# Designing a nanobody against a Spiroplasma sugar-phosphate isomerase

Target, an RpiB/LacA/LacB family isomerase: MKIAIGALNVSKEYYEELVKFIEKELKLTVSSKFVDENIVKVNKKINSLLENKFVDLAVMIEPFGIASFMIGSKNKNVICAPACDELTAKMTKRHNNSNLLIIASAITGLEMAKQISKNFLTTPYDGGRHQVRVDMLKSLLEGE

Starting nanobody: EVQLVESGGGLVQAGGSLRLSCVASGILVEEDVLAWYRQPPGNERDWVATIYQDETKYADSVKGRFTVSRDNAKNTLYLQMNSLEPEDTATYYCWDFDNRIWGQGTLVTVSS

Structure prediction before any mutation:
Amino acid sequence: MKIAIGALNVSKEYYEELVKFIEKELKLTVSSKFVDENIVKVNKKINSLLENKFVDLAVMIEPFGIASFMIGSKNKNVICAPACDELTAKMTKRHNNSNLLIIASAITGLEMAKQISKNFLTTPYDGGRHQVRVDMLKSLLEGE
Amino acid sequence: EVQLVESGGGLVQAGGSLRLSCVASGILVEEDVLAWYRQPPGNERDWVATIYQDETKYADSVKGRFTVSRDNAKNTLYLQMNSLEPEDTATYYCWDFDNRIWGQGTLVTVSS
Repeated sequence: MKIAIGALNVSKEYYEELVKFIEKELKLTVSSKFVDENIVKVNKKINSLLENKFVDLAVMIEPFGIASFMIGSKNKNVICAPACDELTAKMTKRHNNSNLLIIASAITGLEMAKQISKNFLTTPYDGGRHQVRVDMLKSLLEGE
Repeated sequence: EVQLVESGGGLVQAGGSLRLSCVASGILVEEDVLAWYRQPPGNERDWVATIYQDETKYADSVKGRFTVSRDNAKNTLYLQMNSLEPEDTATYYCWDFDNRIWGQGTLVTVSS
């Protein structure tokens, strides 16, 4: 499993601690790391990597998460989830096959973000009947 | 301003080889997710290959015959096409997934 993690410059320290947790404590590979001041540029990169399967999952860290959610929602191959608690992070993976986690660093404490990331990155997708809904959601963007 | 310019197309005999180039400006070829597509006459554009960093992906129809590479110093993406078949006849396009920009295309004609 390959992971991309992106952040805005203003969230750099938060980002560094979360990367450290994912690599050292979860023992997961972060194959792509981006920190920039341009929120559109970072999200375009993350969306391109997910779309082309160069990474399987991604985490985007920014103060409020709203712009990243809006950008990710425009890409049919990205199922983005702004999660602020452990259960939401788990259920968005189980039921929606989310591949992009958005963490609002100004709102969500770092210790909670570690638990959110753990649940998101390590919980498998349930598939089955949920795929029908996921396919319907993707088709809303199908129109060229 | 992002711009992609393809070149290297032409007429080639079946079994032959050809190398296409895509010169980029406004981006660095080592930073973006870049791809080759092709459009056969009267058909839709088909995905050929995608490259990011040291990782490449190929359509089944071209695996083993086509190789994508890049030269970072020249800011250029390449498509090496070997063992060409008449079915490879198409206009070949360079695509930037990050910026969603196409090049103008270069025509490859493979004669039998």

The target site combined a helical face (K41, K44, K45, S48, L49, E51, N52), adjoining loop residues (S31, K53, F54, N75) and strand residues (K2, S32, F34). Numbering is sequential along each chain, with no antibody scheme, and every replacement was in the nanobody. All structures and binding verdicts here were computed, not measured.

## Round 1: K57→R

K57 in CDR2 rested against target K53 and F54. Arginine was predicted to be neutral, so the starting design remained the current lead. R57 hydrogen-bonded to the backbone of target N52 and K53, but CDR3 lost backbone bonds to target S48, perhaps cancelling the gain.

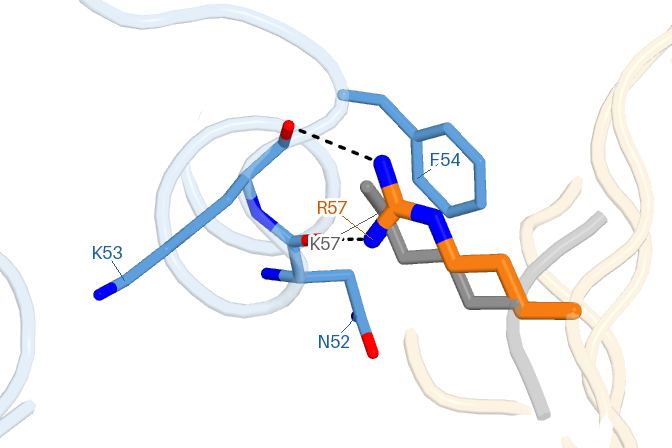
K57→R near target N52, K53 and F54, with the old side chain gray, the new one orange and target residues blue. In every panel, a dashed line is a polar contact in that particular model; the description keeps to bonds found in a majority of the models.

## Round 2: R100→I

R100 in CDR3 formed a salt bridge with target E51. The isoleucine variant was expected to be a weaker binder. I100 touched target K44, which apparently could not compensate for losing the charge pair and CDR3's backbone bonds to target S48.

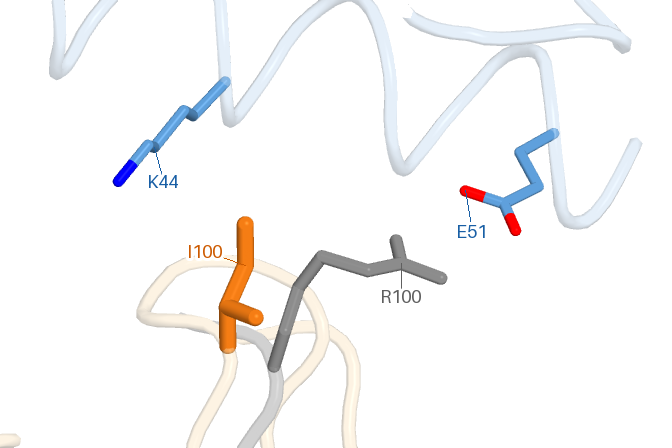
R100→I near target K44 and E51.

## Round 3: F97→Q

F97 in CDR3 lay against target E51 and N52, with a backbone hydrogen bond to S48. Glutamine was predicted to be deleterious. It touched target S48 and hydrogen-bonded to E51 but left N52, which a flat ring probably covered better.

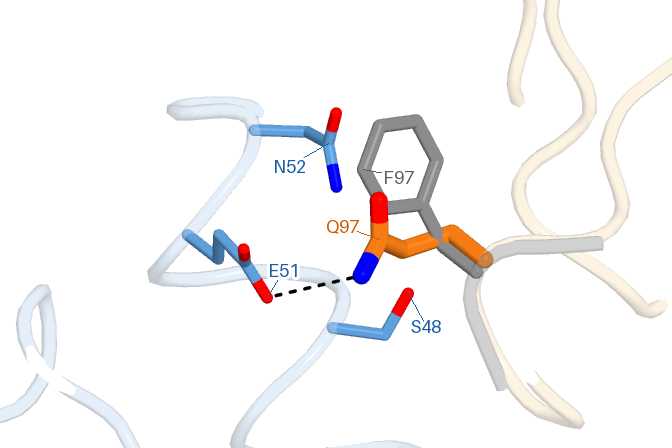
F97→Q near target S48, E51 and N52.

## Round 4: D98→Q

D98 in CDR3 made a salt bridge with target K45 and hydrogen bonds to S48. No real change in affinity was predicted. Q98 touched target K44, K45 and S48 and still bonded to S48, suggesting the salt bridge was dispensable.

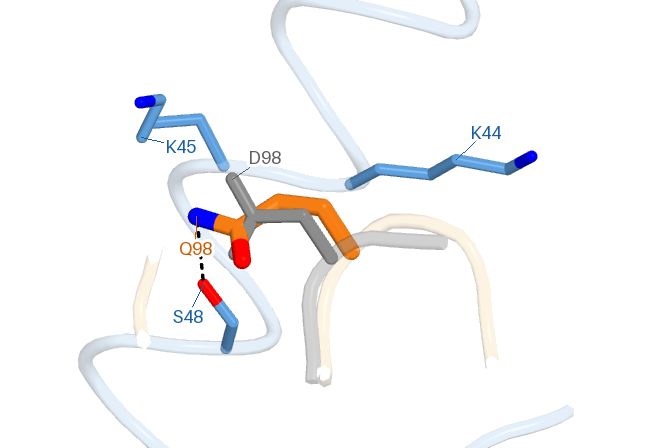
D98→Q near target K44, K45 and S48.

## Round 5: D98→A

Alanine took the place of the same aspartate, the partner of target K45 and S48. This was expected to enhance affinity, and it became the current lead.

A98 touched only target K44. In CDR1, E31 took over from D32 in pairing with target K45, and V33 reached target L49, while Y52 in CDR2 gained a hydrogen bond to target S32. The small side chain may have let the nanobody settle differently.

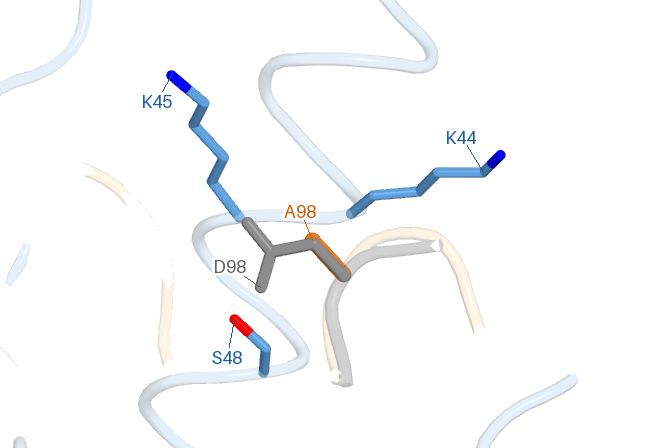
D98→A near target K44, K45 and S48.

## Round 6: K57→R

In the A98 design, K57 touched target F54 and bonded to the backbone of N52. Here arginine was predicted to bind better, and it was carried forward. Its guanidinium group offers more hydrogen-bond donors, plausibly explaining the added bond to target K53's backbone. Nanobody D32 also regained target K45. Compared with round 1, the result showed how background can matter.

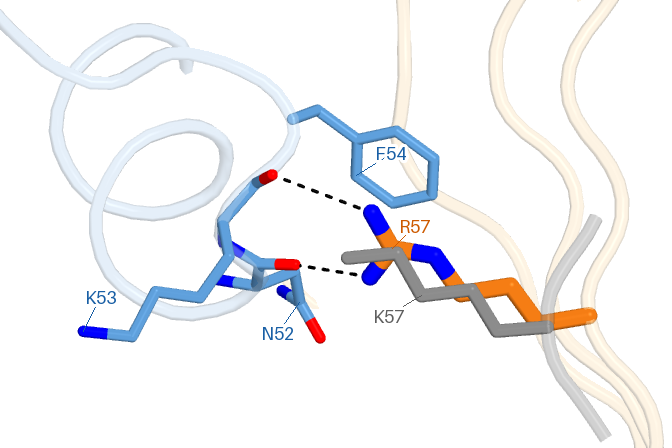
K57→R near target N52, K53 and F54.

## Round 7: V33→Y

V33 in CDR1 sat against target N52 and F54. Tyrosine was expected to reduce affinity sharply. No reliable binding arrangement emerged, possibly because the ring was too large for this central position.

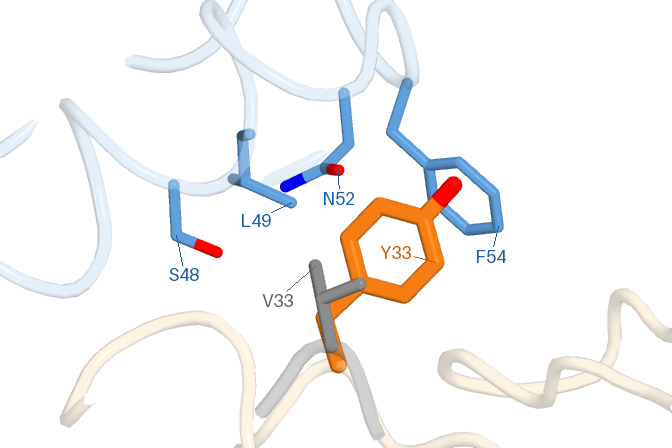
V33→Y near target S48, L49, N52 and F54.

## Round 8: Y52→D

Nanobody Y52 covered target L49 and F54 and hydrogen-bonded to S32. With aspartate, the design was predicted to bind far worse. The complex could not be modelled with confidence, and a short, charged side chain likely suited that hydrophobic patch poorly.

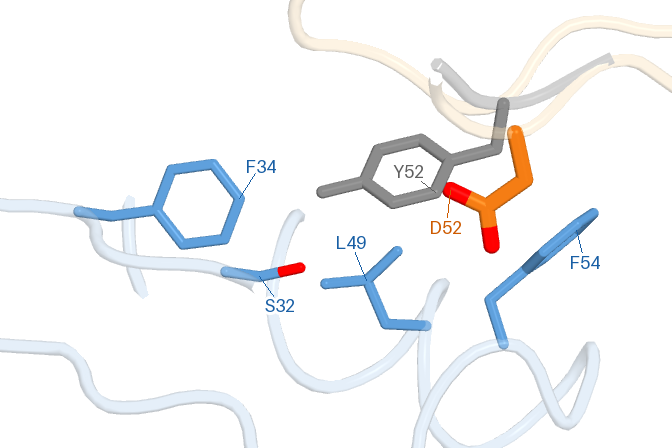
Y52→D laid onto the earlier design's pose, near target S32, F34, L49 and F54.

## Round 9: T50→N

T50 in CDR2 touched target F54. Asparagine was predicted to be deleterious. It kept that contact and added a hydrogen bond to target N52, so the contacts did not explain the decline.

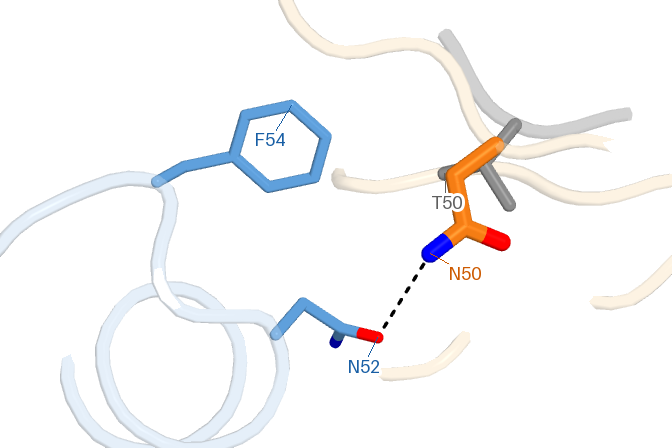
T50→N near target N52 and F54.

## Round 10: F97→W/A98→D

F97 leaned on target N52, and A98 on target K44 and K45. The double variant was expected to be a much weaker binder. W97 touched target E51 and bonded to N52, while D98 engaged K45 and S48. However, the E31 salt bridge and Y52 hydrogen bond from round 5 disappeared. This round alone could not apportion blame.

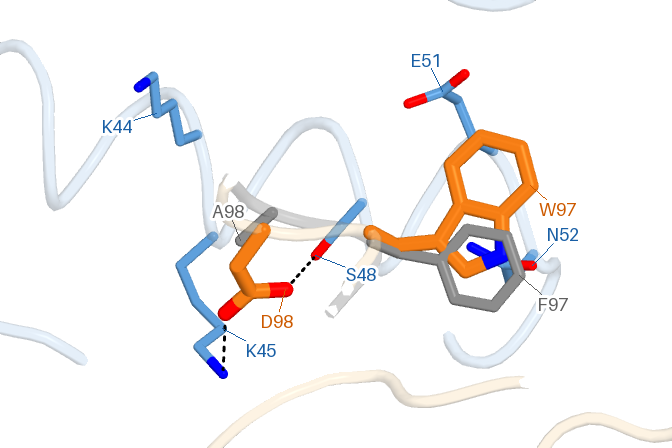
F97→W/A98→D near target K44, K45, S48, E51 and N52.

## Round 11: F97→Y

This replacement added a hydroxyl to the ring lying on target N52. It was predicted to be neutral and was not kept. Y97 made the same contact, its hydroxyl apparently finding no partner.

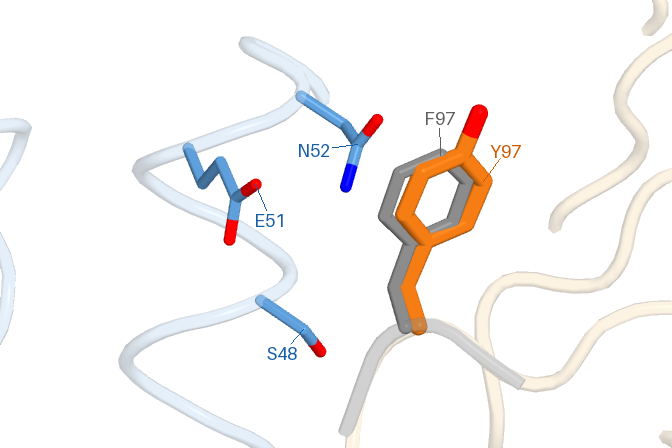
F97→Y near target S48, E51 and N52.

## Round 12: E55→L/R57→K

E55 in CDR2 paired with target K2, R57 bonded to the backbone of target N52 and K53, and both touched F54. Together, the replacements were predicted to be strongly deleterious. The links to target K2 and K53 went, as did nanobody D32's salt bridge. Lysine undid round 6, but leucine's share of the loss was not isolated.

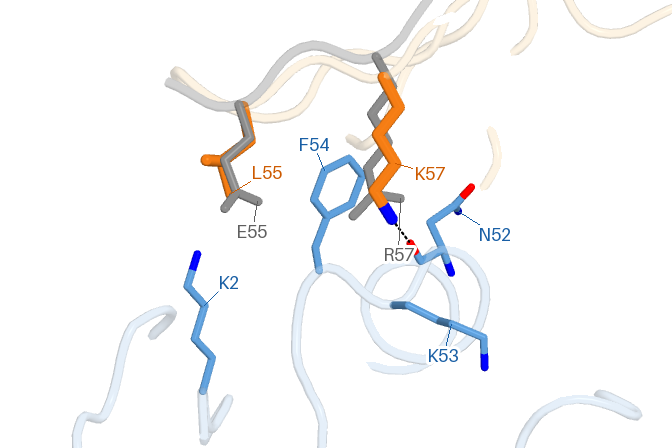
E55→L/R57→K near target K2, N52, K53 and F54.

## Round 13: Y52→L

Leucine replaced the tyrosine that spanned target S32, L49 and F54. A large drop in affinity was predicted. L52 still touched target L49 and F54, but the bond to S32 and nanobody D32's salt bridge were gone. Hydrophobicity alone seemed insufficient.

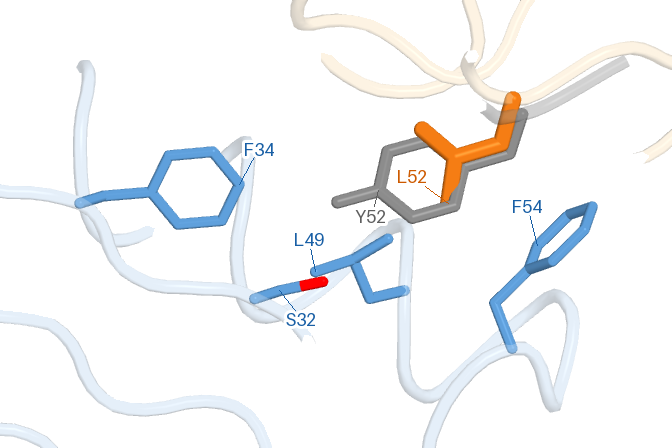
Y52→L near target S32, F34, L49 and F54.

## Round 14: Y52→F/E55→W

Y52 supplied the hydrogen bond to target S32, and E55 the salt bridge to target K2. This pair was predicted to bind much worse. F52 stayed on target L49 and F54, and W55 lay against K2 and F54, but both polar links vanished, along with nanobody D32's salt bridge. Either replacement could have been responsible.

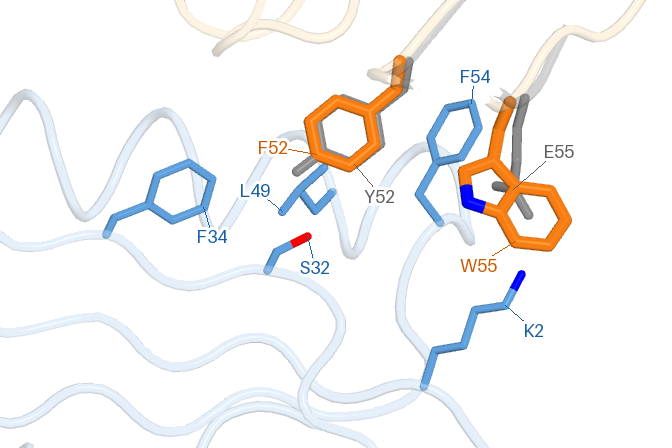
Y52→F/E55→W near target K2, S32, F34, L49 and F54.

## Round 15: D32→N/N99→D

D32 in CDR1 paired with target K45, while N99 in CDR3 only grazed target K44. The variant was expected to be a stronger binder and became the current lead.

Both new residues merely brushed those lysines, and V33 regained target S48. Moving the negative charge may have suited this lysine-rich helix, but the contacts gave no clear explanation, and neither replacement was tested alone.

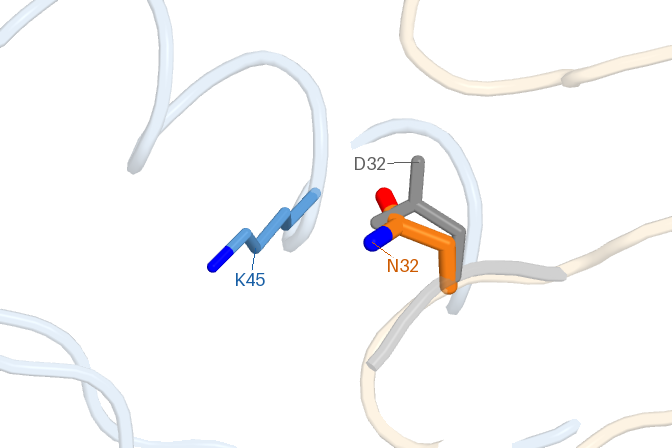
D32→N near target K45.

## Round 16: F97→Y

F97 still rested on target N52 when tyrosine was tried in the new background. Predicted affinity was essentially unchanged, and phenylalanine stayed. The contact was preserved, suggesting either ring could serve.

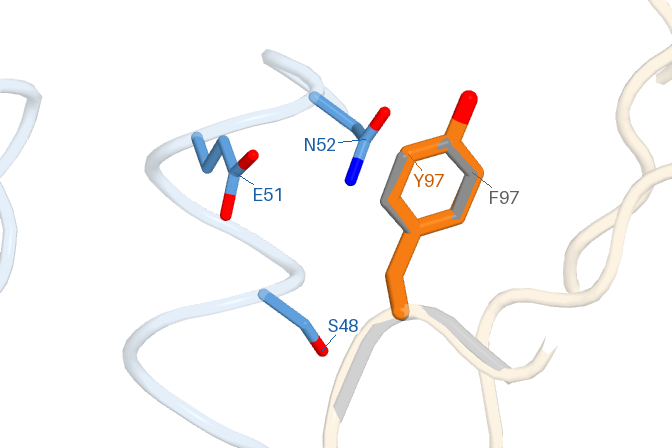
F97→Y near target S48, E51 and N52.

## Round 17: R57→S

R57 reached the backbone of target N52 and K53 and lay on F54. Serine was expected to reduce affinity greatly. It made no persistent contact with the target, presumably being too short to reach the loop.

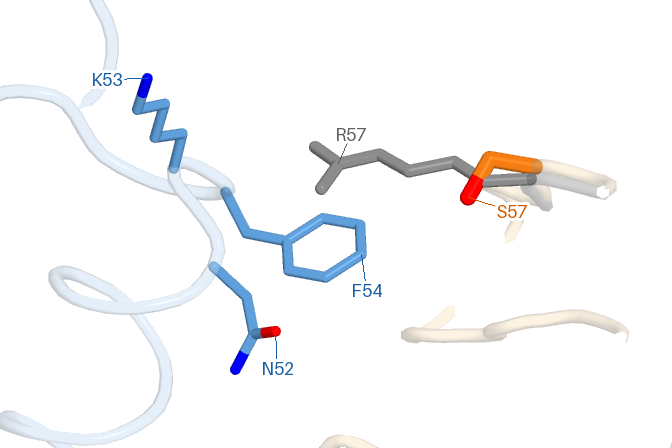
R57→S near target N52, K53 and F54.

## Round 18: A98→D

A98 touched only target K44. Restoring aspartate was predicted to be strongly deleterious. D98 recovered its salt bridge to target K45 and hydrogen bond to S48, but E31's salt bridge and Y52's bond to target S32 were lost, as in round 10. Aspartate probably competed with E31 for the lysine and favored a poorer fit.

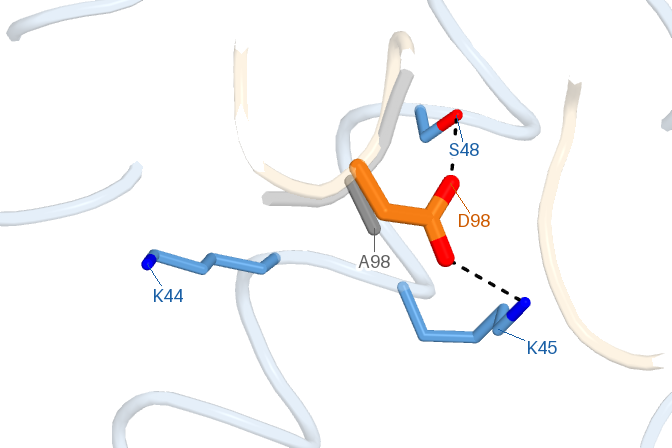
A98→D near target K44, K45 and S48.

## The final design and what the target wants

The best design came from round 15 and carried D32→N/K57→R/D98→A/N99→D. It was predicted to bind far better than the start, with a confidently modelled interface.

Final nanobody: EVQLVESGGGLVQAGGSLRLSCVASGILVEENVLAWYRQPPGNERDWVATIYQDETRYADSVKGRFTVSRDNAKNTLYLQMNSLEPEDTATYYCWDFADRIWGQGTLVTVSS

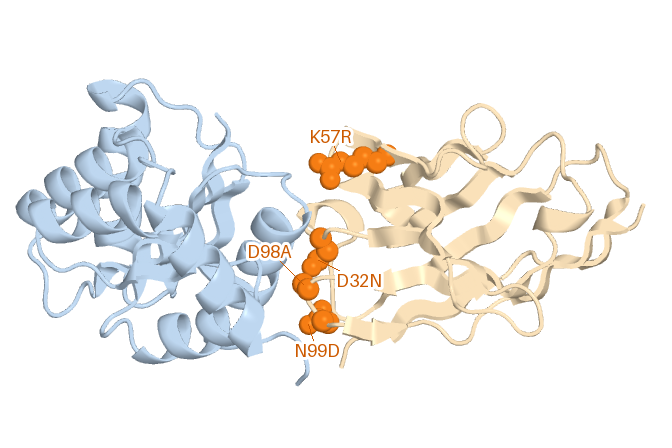
The final complex, with the target pale blue, the nanobody pale orange and side chains that differ from the start as orange spheres.

The predictions favored surrounding target F54 with nanobody V33, T50, Y52, E55 and R57. Within that group, they preferred compact side chains at 33 and 50, tyrosine at 52 to cover target L49 and bond to S32, and arginine at 57 to reach the target's loop backbone. In CDR3, they favored phenylalanine or tyrosine at 97, against target N52, and alanine at 98.

Three salt bridges framed the modelled interface: nanobody E31 with target K45, E55 with target K2, and R100 with target E51. Only the R100 bridge was probed by replacing its nanobody partner alone, and N32 and D99 were supported only as a pair.

The predictions argued against bulk at 33, a short side chain at 57, loss of the tyrosine at 52 or arginine at 100, and aspartate at 98, where an attractive local salt bridge came with lost contacts elsewhere.